# Side-chain replacements in a nanobody against a SWIM-type domain

The target, a SWIM-type domain-containing protein from Cyanophyceae: MTTKTATDLIYTAANAARILGKRFSNLVIEIWANVVYLHGSKISRFVSKTAFKQMFVEFRKAGAKALTVTANLFVPNTYKVRNETKGTAYDVLIIDRHITCGCEDYTAQYDAMGKGVCKHGYAVLNHLGYNCLADYLRA

The starting binder, a 116-residue nanobody: QVQLVESGGGLVQPGGRLRLSCAASGFTFSESPMQWYRQSPGTERELVAAIGTDDSITDYGDSVKGRFTISRDNAKTTVYLEMNSLKPEDTATYYCSASTRYNSYWGRGTQVTVSS

A model of the two together, with the target as the first chain:
């Protein structure tokens, strides 16, 4: 399978729906030089690339709020992040200036961009008292 | 021939306000989304505000939300940026930009300096 690009991850129908506040059938996403043109039978709207990038992050920060975090008492910088509703869990590791996770979202971000933060990573950052990885790394 | 000419920049004190204008010509203004960008020396150009072809569709950078307002007047082919509660961090060259499907067009910029 072809590895998704940053563009493929950020400028999605799902992300557009979050920005617009509703889902539109048959939405076409055109990426212009400075803006994103969203159009279909019931919509014609320009949205900034910044709005897409901001929503990409905010969706993951919001998803992090539903997760529980436990530090591994025996392995430094290692955390178990659980979704109690789904019954899933992931190990999150802070290493080499990355906050890593075995989930599909982190893997896709890393494969496309060489870095990234999934909702599990944001949950660990929140547990540690930080809002983003950059703030953690400066401390 | 596309032209975008910014005006209204200057020196103001913190807490002050300015109104920037961008006079546009040489393209179908009513069909083009318009944006304001800014850039300080040593930094990347950043979006300040964007307005679609519909006046009610606007988007703002996080650092200016609630303080800046973008608007357009299609009859005058002009886009505006109303800047309130100005901070030293708003000091930058402000650029007007017009987008079409295949191109983006830029003005020369207007300097805004916020200093006591």
């Amino acid at each position: 399978m072809t590895t998704k690009t940053a563009t493929d991850l950020i400028y999605t129908a799902a992300n557009a729906a979050r920005i617009l506040g509703k889902r539109f059938s048959n939405l076409v996403i055109e990426i212009w030089a400075n803006v994103v043109y969203l159009h279909g039978s019931k919509i014609s709207r320009f949205v900034s690339k910044t709005a897409f990038k901001q929503m990409f992050v905010e969706f993951r920060k919001a998803g992090a709020k539903a997760l529980t975090v436990t530090a591994n008492l025996f392995v430094p910088n290692t955390y178990k992040v659980r979704n109690e509703t789904k019954g899933t869990a992931y190990d999150v590791l802070i290493i080499d200036r990355h906050i890593t996770c075995g989930c599909e979202d982190y893997t896709a971000q890393y494969d496309a961009m060489g870095k990234g933060v999934c909702k599990h990573g944001y949950a660990v950052l929140n547990h540690l008292g930080y809002n983003c990885l950059a703030d953690y790394l400066r401390a | 021939q596309v032209q975008l000419v910014e005006s209204g920049g200057g020196l103001v004190q913190p807490g002050g306000r300015l109104r920037l204008s961008c006079a546009a010509s040489g393209f179908t203004f009513s069909e083009s989304p318009m944006q304001w960008y800014r850039q300080s020396p040593g930094t990347e150009r950043e979006l300040v505000a964007a307005i679609g072809t519909d006046d009610s569709i606007t988007d703002y950078g996080d650092s200016v939300k609630g303080r800046f307002t973008i608007s357009r007047d299609n009859a005058k082919t002009t886009v505006y940026l109303e800047m309130n509660s100005l901070k030293p961090e708003d000091t930058a060259t402000y650029y007007c930009s017009a987008s079409t499907r295949y191109n983006s067009y830029w003005g020369r910029g207007t300097q805004v300096t916020v200093s006591s």

Numbering is sequential along each chain and follows no antibody scheme. The target's site comprises strand residues Glu30 to Trp32, Val35, Tyr37 and Ser44 to Val47, loop residues Ala33, Asn34 and Ser48, and helical Thr50 and Gln54. It offers aromatic surfaces for packing beside polar and charged groups.

All structures and outcomes here are computed: a score for the modelled interface judges each round, and nothing is measured. Replacements are always in the binder, and each round is built on and compared with the best design so far.

## Round 1: Asp59 to Leu

This CDR2 replacement is predicted to diminish binding sharply. Asp59 hydrogen-bonds to target Ser48, whereas leucine's side chain cannot, and the variant has no reliable pose. The position probably needs a polar partner for the target.

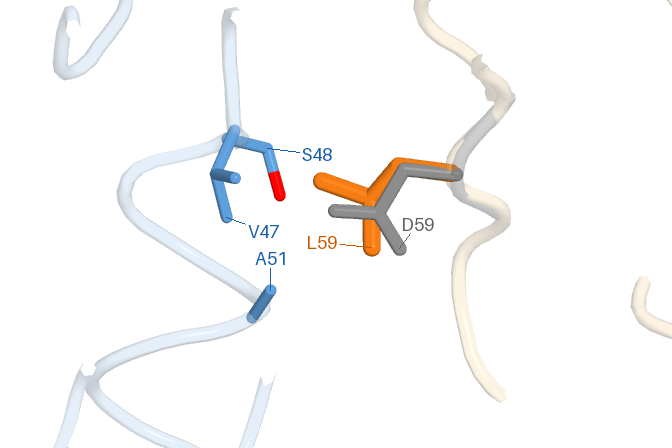
Asp59 to Leu near target Val47, Ser48 and Ala51, with the old side chain gray, the new one orange and target residues blue. Only one of the repeated predictions is pictured each time, with dashes for its possible hydrogen bonds; the discussion ignores those that don't recur across predictions.

## Round 2: Pro33 to Gly, Asp59 to Tyr

The pair is far inferior by the score. Pro33, in CDR1, packs against target Trp32 and Phe46. Glycine removes that ring while tyrosine replaces the small acid at 59, and either could explain why the model cannot place the binder confidently.

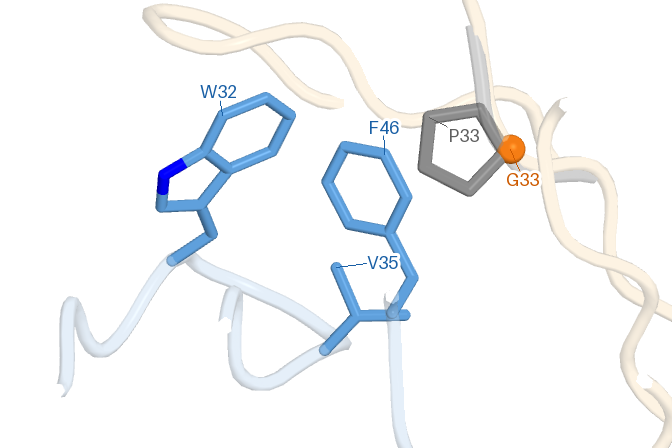
Pro33 to Gly, overlaid on the earlier pose beside target Trp32, Val35 and Phe46.

## Round 3: Asp59 to Ala, Ser97 to Ala, Ser99 to Thr

Predicted affinity is much lower, with no dependable pose. The alanines remove the groups that hydrogen-bond to target Ser48 and, from Ser97 in CDR3, to target Asn34. Threonine adds a methyl where Ser99 only grazes the target. The three effects cannot be separated.

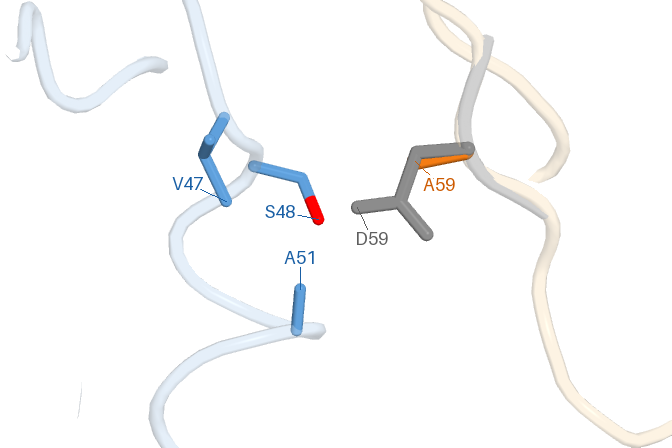
Asp59 to Ala, overlaid near target Val47, Ser48 and Ala51.

## Round 4: Thr53 to Glu, Asp59 to Asn, Arg101 to Ser

These replacements are predicted to weaken binding greatly, and the pose becomes uncertain. Glutamate puts a charge where CDR2's Thr53 rests on target Phe46, and asparagine neutralizes position 59. Serine is too short to reproduce the salt bridge from CDR3's Arg101 to target Glu30, or its packing on target Trp32. Any of these may contribute.

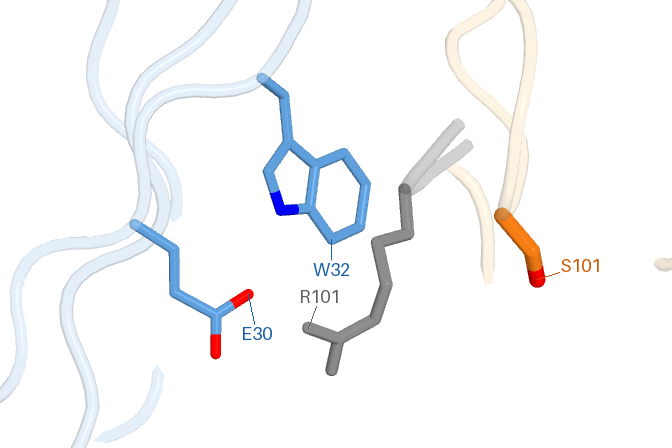
Arg101 to Ser, overlaid beside target Glu30 and Trp32.

## Round 5: Pro33 to Ile, Ile57 to Asp

The predicted effect is strongly negative. Ile57, in CDR2, lies against target Arg45, so an acid might seem suitable, yet no trustworthy pose emerges. Lost nonpolar contact at 57 or a poor fit of branched isoleucine at 33 could be responsible.

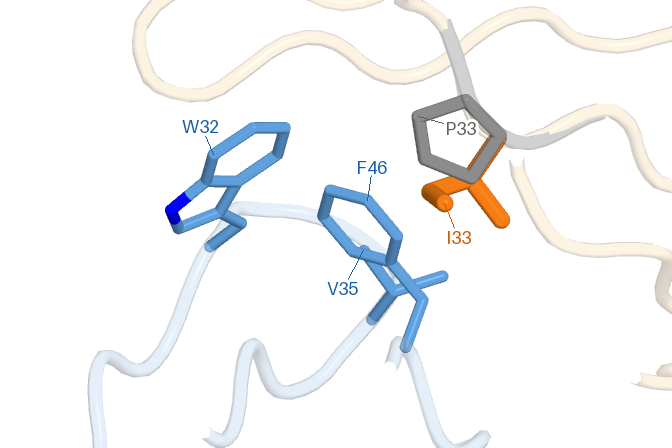
Pro33 to Ile, overlaid beside target Trp32, Val35 and Phe46.

## Round 6: Asp59 to Pro, Ser97 to Gly, Arg101 to Thr

This variant is far inferior by the score and lacks a credible pose. It removes the side chains that bond to target Ser48, Asn34 and Glu30 all at once. Proline and glycine may also disturb the backbone.

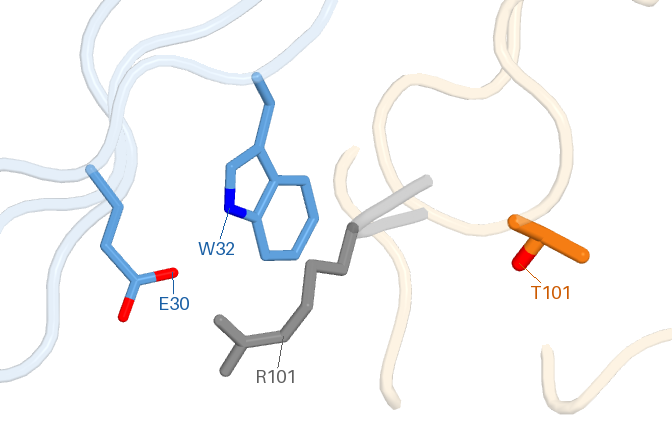
Arg101 to Thr, overlaid beside target Glu30 and Trp32.

## Round 7: Pro33 to Phe, Gln35 to Asn, Thr100 to Val

Together these are predicted to diminish binding severely, leaving the pose unresolved. Phenylalanine may crowd the target's aromatic rings, and asparagine shortens the CDR1 side chain resting on target Val35. Valine removes a hydroxyl from a CDR3 residue that only brushes target Trp32. The starting design remains the best so far.

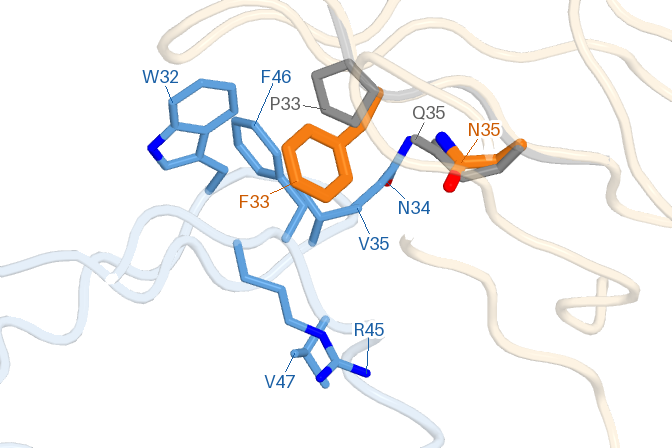
Pro33 to Phe and Gln35 to Asn, overlaid among target Trp32, Asn34, Val35, Arg45, Phe46 and Val47.

## Round 8: Ile57 to Lys, Arg101 to Lys

The two lysines are predicted to boost binding, and both are carried forward. Lys57 still packs on target Arg45, and Lys101 on target Trp32, presumably through their long hydrocarbon stems. Framework Asp62 gains packing on target Gln54. The salt bridge to target Glu30 disappears, so it seems dispensable, although neither lysine can be credited alone.

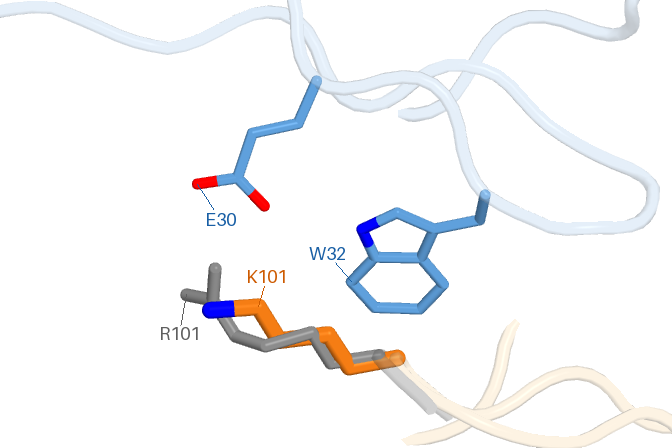
Arg101 to Lys beside target Glu30 and Trp32.

## Round 9: Glu31 to Gly, Asn103 to Ser, Ser104 to Gly

Predicted affinity is higher, and this becomes the best design so far. Position 31, in CDR1, has no lasting target contact before or after. In CDR3, Ser103 now grazes target Ala33, while Gly104, like the serine before it, lightly touches target Ala33 and Asn34.

The larger change is a shift in pose. Framework Tyr37 of the binder gains a hydrogen bond to the backbone of target Asn34, binder Glu44 meets target Thr50, and binder Leu47 moves from target Thr50 to Val47. Thr53 and Lys57 lose their packing on target Phe46 and Arg45, respectively. The smaller side chains may allow the binder to settle differently.

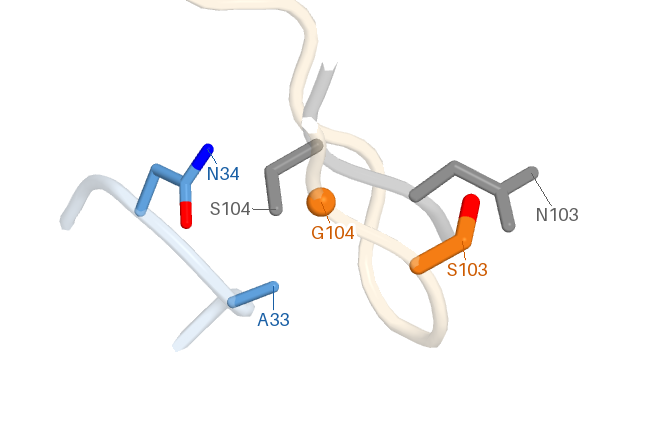
Asn103 to Ser and Ser104 to Gly beside target Ala33 and Asn34.

## Round 10: Thr100 to Ile

This CDR3 replacement is predicted to weaken binding drastically. Thr100 now shares a backbone-to-backbone hydrogen bond with target Ala33, but the isoleucine variant has no reliable pose. Isoleucine has the same backbone groups, so its bulk or missing hydroxyl may unsettle the loop.

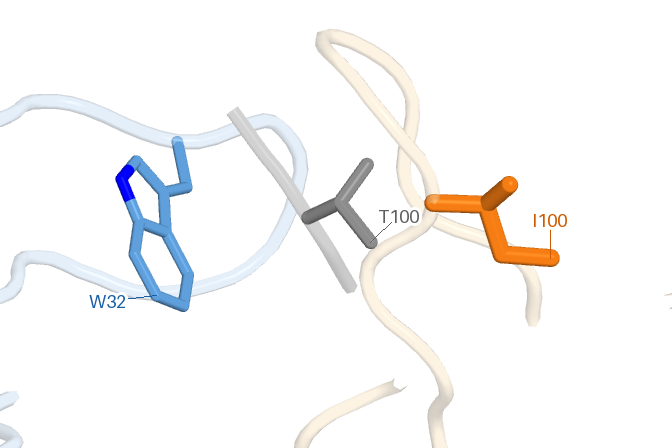
Thr100 to Ile, overlaid near target Trp32.

## Round 11: Asp55 to Arg

The predicted effect of this CDR2 charge reversal is positive, and Arg55 is kept. Neither side chain holds a steady contact with the target. Binder Leu47 gains packing on target Phe46, while Pro33 leaves that ring and binder Glu44 and Lys57 lose contact with target Thr50 and Ser44, respectively. These contacts do not clearly explain the gain.

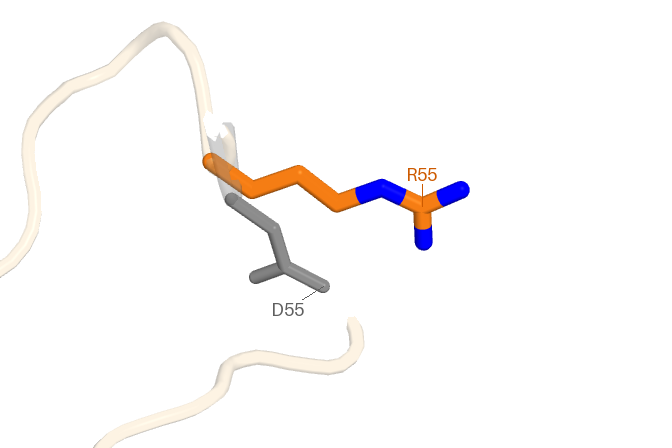
Asp55 to Arg, with no target residue close enough to be drawn.

## Round 12: Ser99 to Gly

Glycine here is far inferior by the score. Ser99, in CDR3, now packs on target Trp32 and hydrogen-bonds to the backbone of target Asn34. Gly99 loses the bond and only skims the ring, which likely outweighs new packing between binder Leu47 and target Ser48.

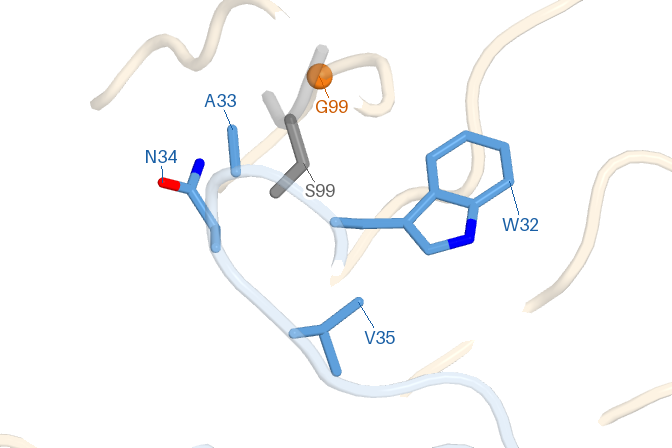
Ser99 to Gly among target Trp32, Ala33, Asn34 and Val35.

## Round 13: Gly52 to Leu, Tyr102 to Lys

Predicted affinity is lower. Gly52, in CDR2, hardly reaches target Phe46, whereas leucine packs on target Phe46 and Tyr37. In CDR3, Lys102 brushes target Ala33 where tyrosine had no steady contact, and binder Tyr37 gains packing on target Ser48. More contact does not guarantee a better design, and the cause of the loss is unclear.

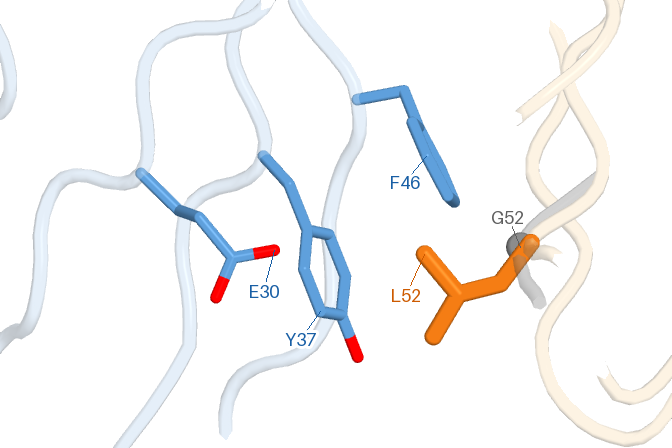
Gly52 to Leu near target Glu30, Tyr37 and Phe46.

## Round 14: Gly52 to Leu, Asp54 to Ser, Ser99 to Gly

The combination is predicted to diminish binding. Leu52 again packs on target Tyr37 and Phe46, and position 54 in CDR2 stays without steady contact. Gly99 again gives up the bond to target Asn34. The loss is milder than with Gly99 alone, so the other replacements may partly compensate.

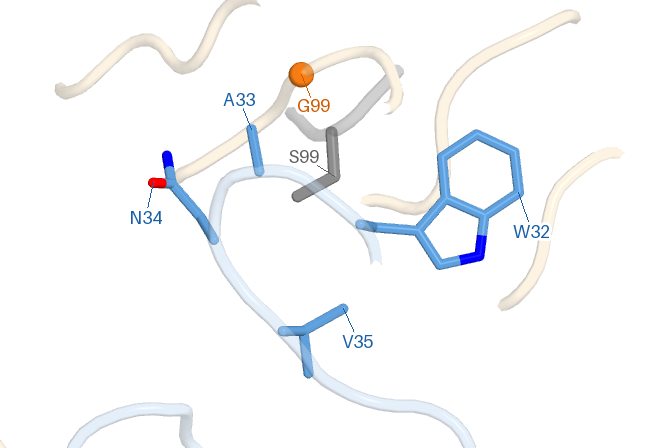
Ser99 to Gly among target Trp32, Ala33, Asn34 and Val35.

## Round 15: Thr28 to Gln, Met34 to Val

Predicted binding is essentially unchanged, and neither replacement is kept. Both CDR1 positions lack steady target contacts before and after. Binder Ala98 loses its backbone bond to target Asn34, perhaps offset by new packing of Leu47 on target Ser48 and Ser99 on target Ala33.

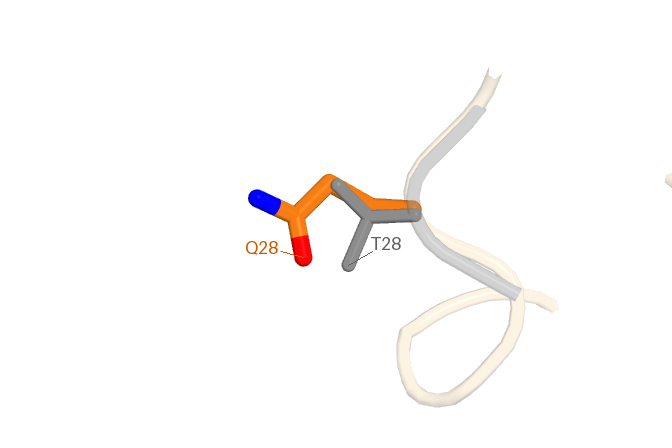
Thr28 to Gln, with no target residue close enough to be drawn.

## Round 16: Ala98 to Gly

The predicted effect is neutral, so Ala98 stays. This CDR3 residue bonds to target Asn34 through its backbone, which glycine does equally. New packing of Pro33 on target Val35 and binder Tyr37 on target Ser48 brings no evident advantage.

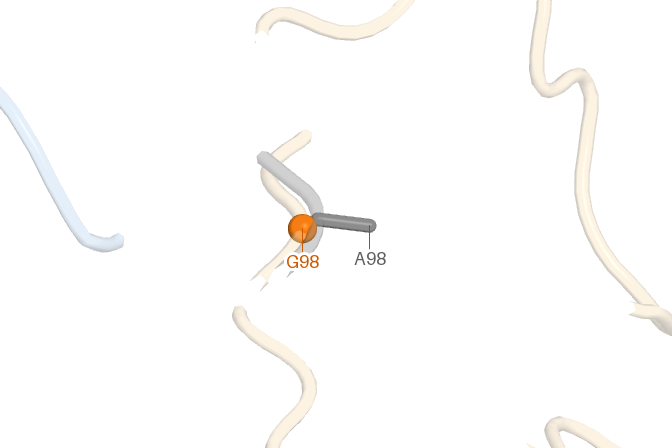
Ala98 to Gly, with no target residue close enough to be drawn.

## Round 17: Ser99 to Leu

Leucine is predicted to weaken binding greatly, and no convincing pose remains. It lacks serine's hydroxyl and may crowd target Trp32. Since both glycine and leucine fare badly, the shared problem is plausibly the missing hydrogen bond to target Asn34.

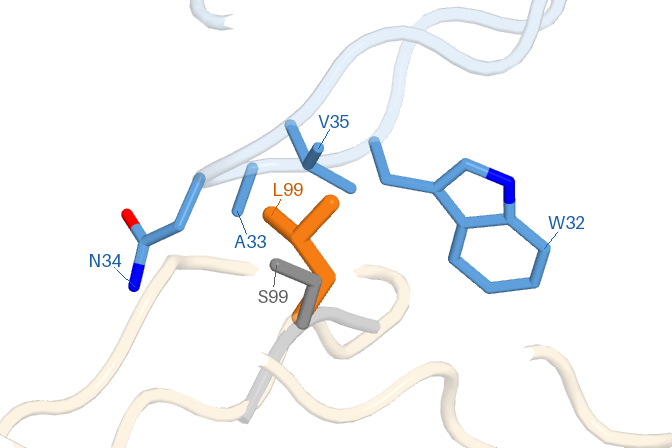
Ser99 to Leu, overlaid among target Trp32, Ala33, Asn34 and Val35.

## The final design

The best design overall comes from round 11: QVQLVESGGGLVQPGGRLRLSCAASGFTFSGSPMQWYRQSPGTERELVAAIGTDRSKTDYGDSVKGRFTISRDNAKTTVYLEMNSLKPEDTATYYCSASTKYSGYWGRGTQVTVSS

It carries Gly31, Arg55, Lys57, Lys101, Ser103 and Gly104. Its modelled interface is confident, and its predicted affinity is far higher than at the start.

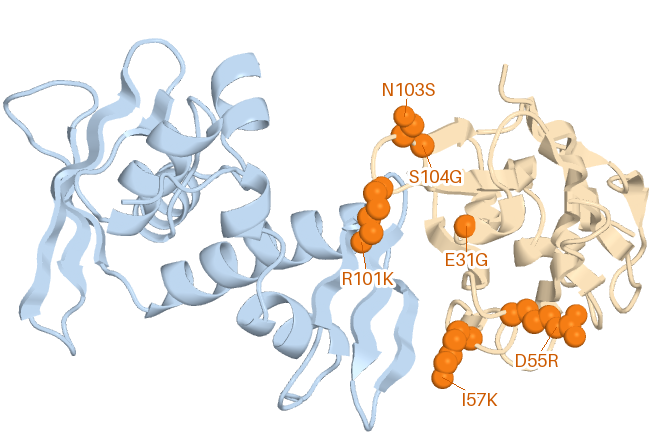
The final complex, with the target pale blue, the binder pale orange and the side chains that differ from the start as orange spheres.

## What this target wants from a binder

The predictions favor a hydrogen-bond network around the target's Ala33–Asn34 loop. Binder Tyr37, Ser97, Ala98, Ser99 and Tyr105 bond to Asn34, Trp106 packs against it, and the backbone of Thr100 bonds to Ala33. Small hydroxyl side chains appear best at 99 and 100, while 98 tolerates alanine or glycine.

They also favor an acid at 59. Asp59 ends up forming a salt bridge with target Arg45 and a hydrogen bond to the backbone of target Phe46. Every variant replacing it fares badly, although only leucine is tested alone.

Compact or aliphatic surfaces supply the packing: Pro33, Ser99 and Lys101 on target Trp32, Gln35 on target Val35, and Leu47 and Ala50 on target Phe46. The predictions argue against removing the polar groups at 59 and 99 or putting a bulky hydrophobe at 100. Replacing Pro33 or enlarging Gly52 also looks unpromising, though that evidence comes only from combined replacements.